Binder substitutions against a DUF411 domain-containing protein

The target is a DUF411 domain-containing protein from Gammaproteobacteria.

Target sequence: MRRMTTTLLLSGSMLFGAVSAQAALPAEATLYKNPQCGCCDAYARHLEAQGIDVAIVDDVELGNVKLQAGVPYGLGSCHTIELGEYWIEGHVPMEAVTAMFDQQPDIDGIGLAGMPIGTPGMPGPQDAPYEVYAFTNQEDAPFMTL

Starting minibinder sequence: GLLLLFHFIFHFFFHHHFGAALRARQRERNRDNRKRQKMKMIQERLKHMPPQQRRSFYQIRRGRQQRRQRRRRQRQ

The two are predicted to dock like this:
């Protein structure tokens, strides 16, 4: 009795826990940037290190990409990324990216304005908090401070 | 006993699994509704957009569609 009960409980718990623990990141992304943006390329490599296949597009008007994504003015950065059903604006740290996919919020994307020192693709250590905002159709709200 | 334990494990697993599936479907419907609303707003802006900028906007959309199709073929 104890061996059968213990085995079934352990098997059930392991399978159940593994299934519920993961909101997998999409396997593919498209990163839009202006030509000759080294930090944008570095952010793409950062995403690739996470197992994401990144296509770089640098021959379109970036402003029109931001319009399609719904990026508000003032939140803009040097690149805009399509990752699954969400958009990423700028050098957003992976903690925020994974939190977005874990939470599955009813938004268009998340963004971090400018090119803050210490973010993925940027040199140096963090020297100020990172204010990550959620955005939907050119409106934003706080999402995460890192 | 043992039968009660099996029933408890089964009911817990069943409710958790199907509840997650229902929530995922609801999130997908919400996402689709949001995309439709965004497209309506963008279409209004496209009416007042200069022709050159409108062409650039549609170029981007065609490119996104082509990349999605290419990726789907590579996964097969």
């Amino acid at each position: 009795m104890r061996r059968m009960t213990t085995t079934l409980l352990l098997s059930g718990s392991m399978l159940f826990g593994a299934v519920s623990a993961q909101a997998a990141l999409p396997a593919e992304a498209t990163l839009y940037k202006n030509p000759q943006c080294g930090c944008c390329d570095a952010y793409a490599r950062h995403l690739e290190a996470q197992g994401i296949d990144v296509a770089i597009v640098d021959d379109v008007e970036l402003g029109n990409v931001k319009l399609q994504a719904g990026v508000p003015y003032g939140l803009g950065s040097c690149h805009t990324i399509e990752l699954g059903e969400y958009w990423i604006e700028g050098h957003v740290p992976m903690e925020a990216v994974t939190a977005m996919f874990d939470q599955q919020p009813d938004i268009d994307g998340i963004g971090l304005a400018g090119m803050p020192i210490g973010t993925p693709g940027m040199p140096g250590p963090q020297d100020a908090p990172y204010e990550v905002y959620a955005f939907t159709n050119q409106e934003d709200a706080p999402f995460m401070t890192l | 006993g043992l039968l009660l334990l099996f029933h408890f494990i089964f009911h817990f697993f069943f409710h958790h699994h199907f509840g997650a599936a229902l929530r995922a479907r609801q999130r997908e419907r919400n996402r689709d509704n949001r995309k439709r609303q965004k497209m309506k707003m963008i279409q209004e802006r496209l009416k007042h957009m200069p022709p050159q900028q409108r062409r650039s906007f549609y170029q981007i959309r065609r490119g996104r569609q082509q990349r999605r199709q290419r990726r789907r073929r590579q996964r097969q």

All structures and binding effects here are computed predictions, and none has been tested by experiment.

1. Q: With the starting binder as the baseline, what does Ser56His do? A: It is predicted to diminish binding. Ser56, in the binder's second helix, only grazes target Glu61 and Asn64, and with histidine there the binder has no reliable placement. The ring may be too bulky for this spot. Serine stays.

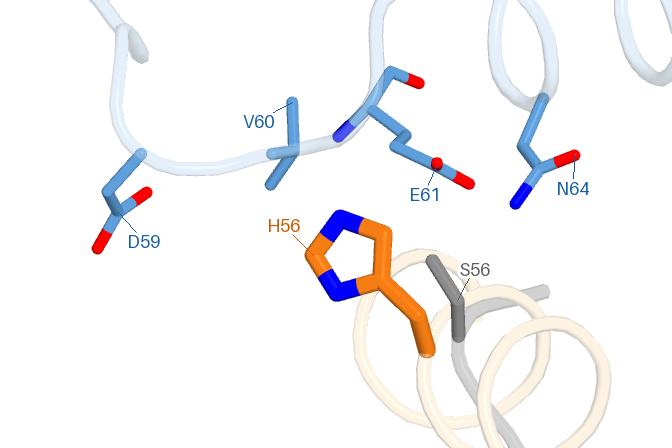
Ser56His beside target Glu61 and Asn64, with the old side chain in gray, the new in orange and target residues in blue. Here and below, any dashes link polar atoms that lie close in one sampled model; only those that persist from model to model count as bonds in the text.

2. Q: How does Lys38Arg, in the binder's first helix, fare? A: It is predicted to boost binding. Like lysine, arginine forms a salt bridge with target Asp108 and a hydrogen bond to the target's Gln68 backbone. It also rests against target Ala69 and Gly70 and hydrogen-bonds to Asn137, probably because its broad guanidinium group can engage more partners than lysine's amine. This design becomes the baseline.

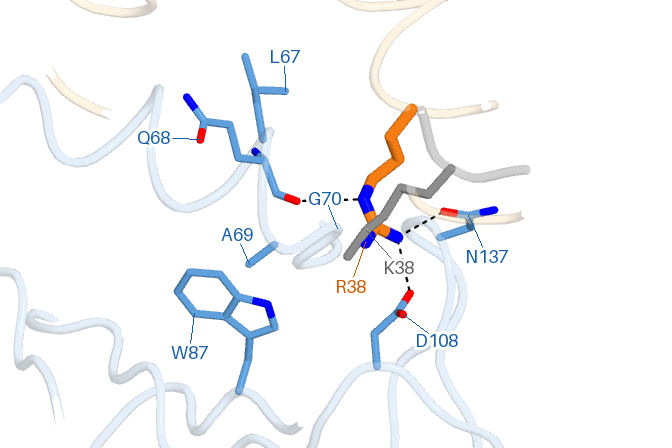
Lys38Arg among target Gln68, Ala69, Gly70, Asp108 and Asn137.

3. Q: What happens with Arg34Leu + Arg67Lys, one in each binder helix? A: Predicted binding diminishes sharply. In the baseline, Arg34 forms salt bridges with target Asp106 and Asp108, while Arg67 lies against target Thr30 and hydrogen-bonds to Tyr32. The new design cannot be placed with confidence. Leucine removes a charge and lysine shortens the reach, but this pair cannot separate those effects. Neither is kept.

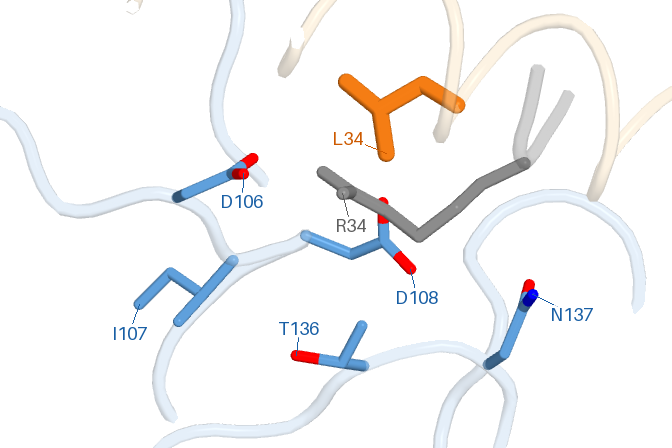
Arg34Leu, overlaid on the baseline's pose, near target Asp106, Ile107 and Asp108.

4. Q: What comes of Phe13Val + Lys35Asp in the binder's first helix? A: The pair is predicted to boost binding greatly. Phe13 lies against target Phe16 and Val19, whereas valine only brushes Leu15, and neither residue at binder position 35 holds a lasting contact. Elsewhere, binder Arg70 and Arg71 gain salt bridges to target Glu28 and Glu82, respectively, while binder Arg64 loses its bridge to Glu82. These changes do not clearly explain so large a gain, and neither substitution can take sole credit. Both enter the baseline.

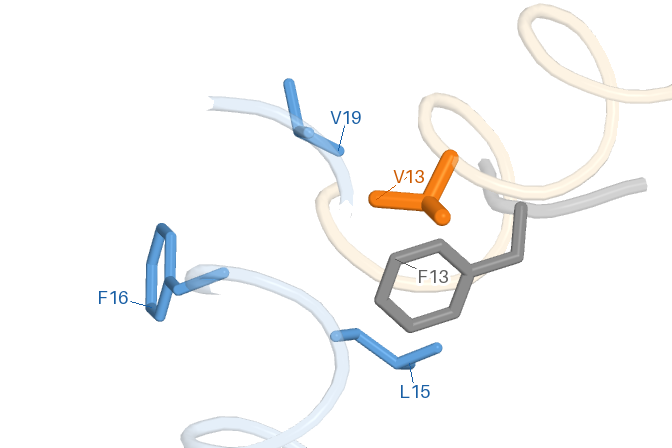
Phe13Val beside target Leu15, Phe16 and Val19.

5. Q: What does Arg38Lys do in this version of the binder? A: It is predicted to diminish binding. Lysine keeps the salt bridge to target Asp108 and bonds to the backbone of Gln68 and Ala69, but loses the contact with Gly70 and the hydrogen bond to Asn137. As in design 2, positive charge seems to be only part of what this site favors. Arginine remains.

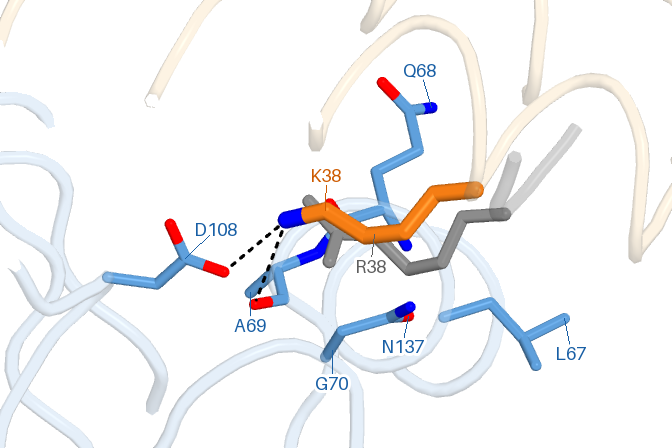
Arg38Lys with target Gln68, Ala69, Asp108 and Asn137.

6. Q: How does the binder respond to Arg34Leu alone? A: Binding is predicted to diminish severely. Besides pairing with target Asp106 and Asp108, Arg34 hydrogen-bonds to the Ile107 backbone and touches Thr136. Leucine can supply none of those polar bonds, which likely explains why no dependable complex emerges. It therefore does great harm even without its partner from design 3, and it is dropped.

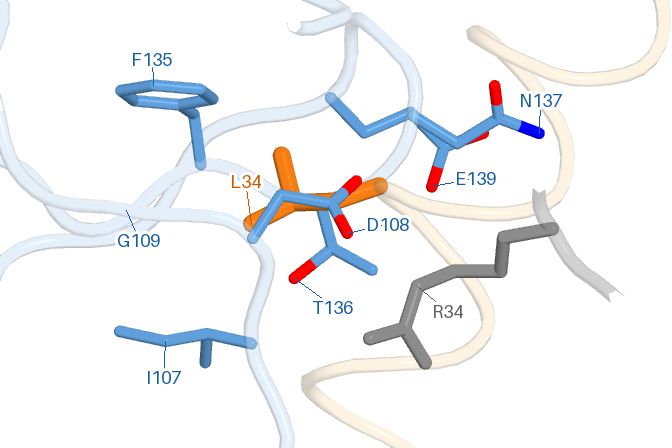
Arg34Leu, overlaid on the baseline's pose, near target Ile107, Asp108 and Thr136.

7. Q: What about Phe6Trp + His17Val, early in the binder's first helix? A: Predicted binding is essentially unchanged. Neither original residue has a stable hold on the target, nor does valine, and tryptophan merely skims target Gly12. These positions appear peripheral, and the baseline stands.

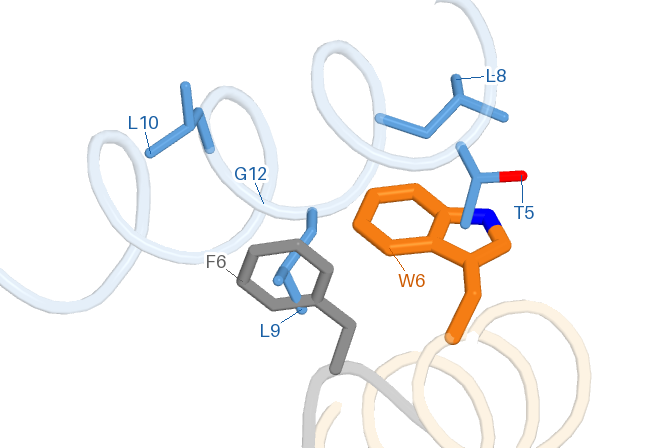
Phe6Trp near target Leu8, Leu9 and Gly12.

8. Q: What is the effect of Arg64Tyr in the binder's second helix? A: A boost in binding is predicted. Arginine hydrogen-bonds to target Gln68 and leans on Trp87, while tyrosine nestles against Gln68, Glu82 and Trp87. Its flat ring may cover this patch better than a flexible chain does. Binder Asp35 also gains a hydrogen bond to target Gln68. Tyr64 joins the baseline.

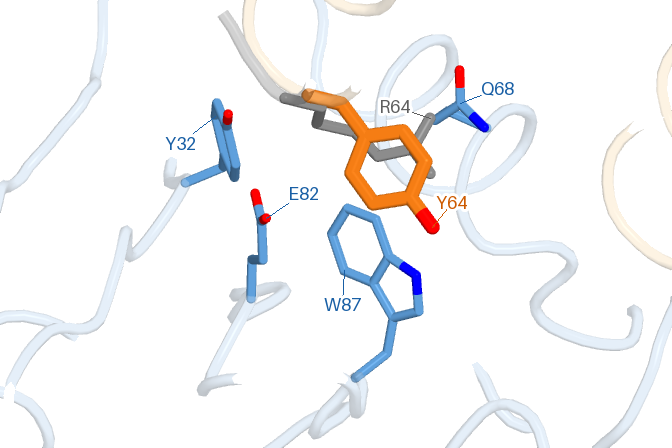
Arg64Tyr among target Tyr32, Gln68, Glu82 and Trp87.

9. Q: How does Gln52Glu, also in the binder's second helix, turn out? A: It leaves predicted binding about the same. Neither side chain engages the target consistently, so the added charge has no evident partner. The baseline keeps glutamine.

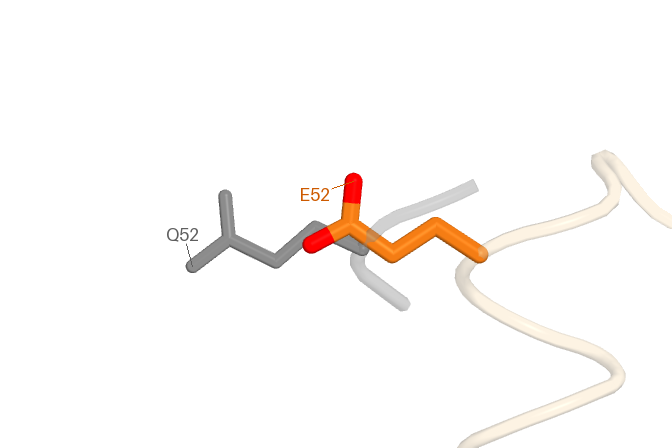
Gln52Glu, with no target residue close enough to draw.

10. Q: What follows from Arg27Asp + Arg67Trp, one in each binder helix? A: Together they are predicted to diminish binding greatly. Arg27 hydrogen-bonds to target Gln104 and touches Asp106, while Arg67 bonds to target Tyr32 and pairs with Glu82. The altered binder has no convincing bound position. Aspartate may be repelled by target Asp106, and tryptophan cannot form a salt bridge, so either could be responsible. Both are discarded.

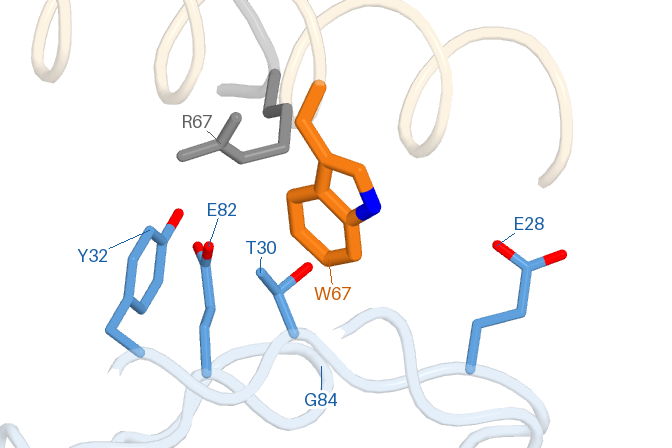
Arg67Trp near target Thr30, Tyr32 and Glu82.

11. Q: What does Arg27Asn do to the binder? A: Predicted binding holds level. Asparagine still touches target Asp106 and makes a hydrogen bond to the Gln104 backbone. A neutral polar residue thus seems sufficient here, though that does not show whether an acidic one is tolerated. The baseline retains Arg27.

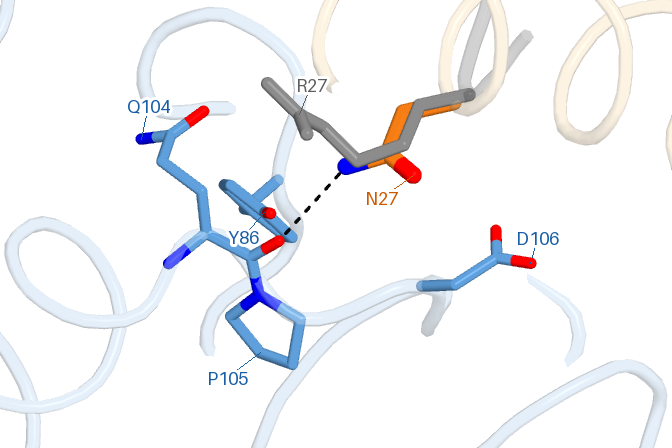
Arg27Asn beside target Gln104, Pro105 and Asp106.

12. Q: How does the binder fare with Arg38Pro? A: Its predicted binding diminishes drastically. Arginine links target Gln68, Ala69, Asp108 and Asn137, whereas the proline design yields no trustworthy arrangement. Proline lacks both the reach and the charge, and with no backbone amide hydrogen it may also distort the first helix. Arg38 stays.

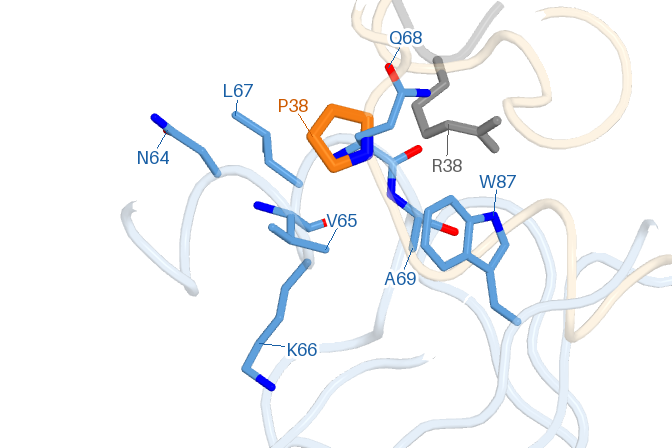
Arg38Pro, overlaid on the baseline's pose, near target Leu67, Gln68 and Ala69.

13. Q: What happens when Arg61Asp reverses a charge in the binder's second helix? A: Little change in binding is predicted. Either residue hydrogen-bonds to target Gln68, plausibly because glutamine's neutral amide can both donate and accept such bonds. The substitution is not carried forward.

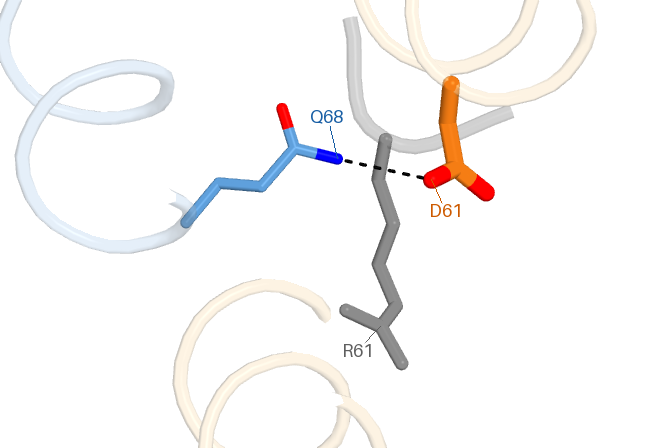
Arg61Asp next to target Gln68.

14. Q: What do Gln52Ser + Tyr64Arg do in the same helix? A: They are predicted to diminish binding. Binder position 52 has no persistent contact either way. Arg64 still meets target Trp87 but gives up tyrosine's contacts with Gln68 and Glu82. Since this reverses design 8, losing the ring is the likelier cause. The baseline is unchanged.

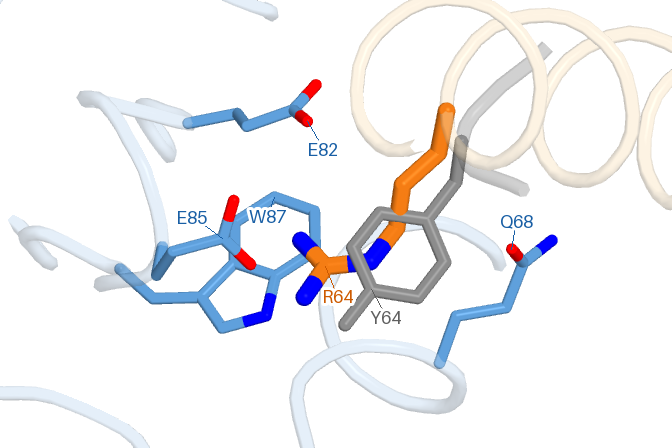
Tyr64Arg with target Gln68, Glu82 and Trp87.

15. Q: How about Arg45Gln + His48Gln, late in the binder's first helix? A: Binding is expected to stay much the same. Gln45 rests on target Leu67 as arginine does, suggesting that this contact needs no charge, and binder position 48 has no regular partner before or after. Neither substitution is adopted.

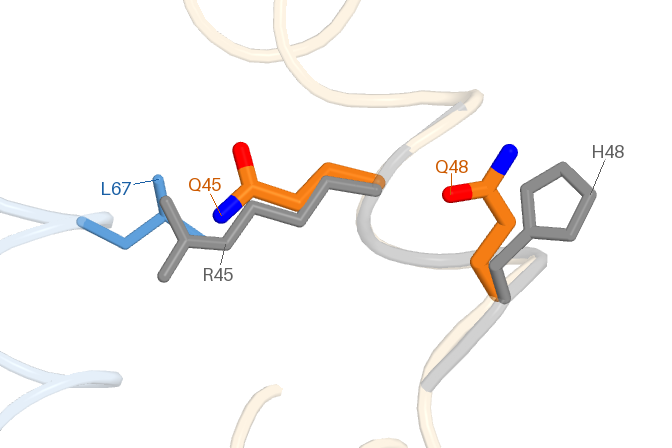
Arg45Gln + His48Gln with target Leu67.

16. Q: What results from Ile42Phe + Arg61Leu, one in each binder helix? A: This pair is predicted to diminish binding steeply. Phenylalanine keeps isoleucine's contact with target Leu67 and extends to Gln68, while leucine loses arginine's hydrogen bond to Gln68 and scarcely reaches it. The binder shifts on the target. Crowding by the ring, loss of the polar bond, or both may be to blame. Both are left out.

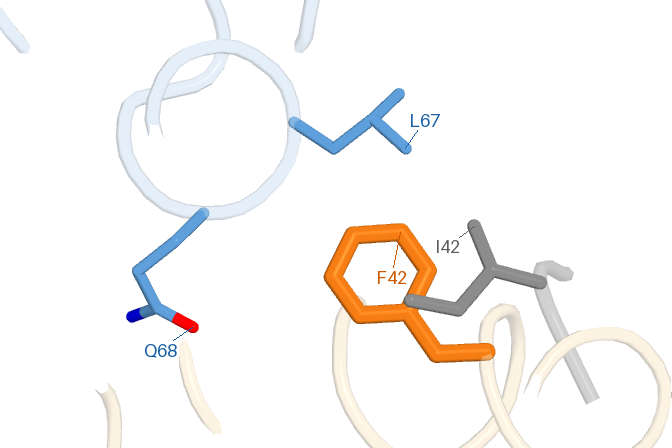
Ile42Phe beside target Leu67 and Gln68.

17. Q: What does Met41Arg do in the binder's first helix? A: It makes no appreciable difference to predicted binding. Methionine only brushes target Asn137, and arginine has similarly faint contact with Asn137 and Gln138. Met41 remains.

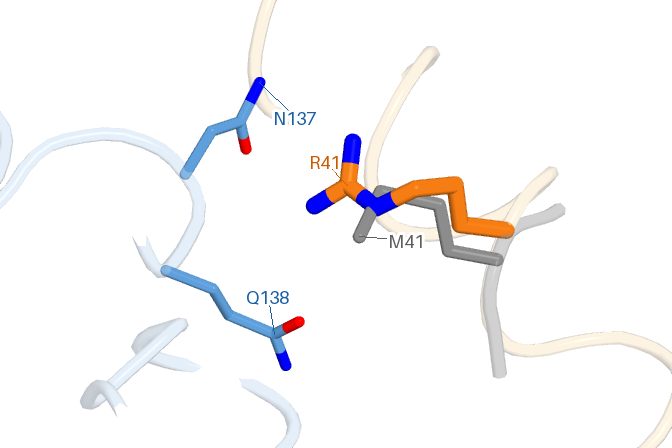
Met41Arg near target Asn137 and Gln138.

The best design overall is design 8, which carries Phe13Val + Lys35Asp + Lys38Arg + Arg64Tyr and is predicted to bind far better than the start.

Final sequence: GLLLLFHFIFHFVFHHHFGAALRARQRERNRDNRDRQRMKMIQERLKHMPPQQRRSFYQIRRGYQQRRQRRRRQRQ

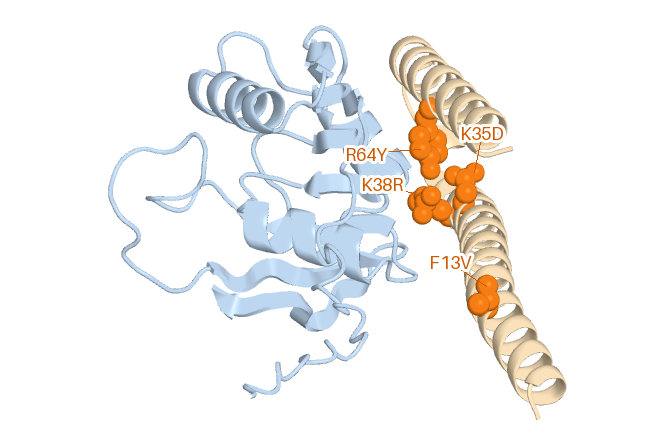
The final complex, with the target in pale blue, the binder in pale orange and side chains that differ from the start as orange spheres.

The predictions favor a binder that meets this target's acidic residues with well-placed arginines. In the first helix, binder Arg34 pairs with target Asp106 and Asp108, and binder Arg38 joins target Asp108 to Asn137 and the Gln68 backbone, outperforming lysine. In the second, binder Arg67, Arg70, Arg71 and Arg75 face the patch formed by target Glu28, Glu82 and Glu85, although their individual contributions are not isolated.

Between these charged regions, the predictions prefer tyrosine to arginine at binder position 64, against target Trp87. Hydrophobic binder residues Ile42, Phe57 and Ile60 cover the target helix around Asn64 and Leu67. Binder Val13 and Asp35 are favored as a pair, while positions 27, 45 and 61 tolerate the polar replacements that preserve their contacts.

The modelled results argue against leucine at binder position 34, proline at 38 and histidine at 56, and against the combinations Arg27Asp + Arg67Trp and Ile42Phe + Arg61Leu.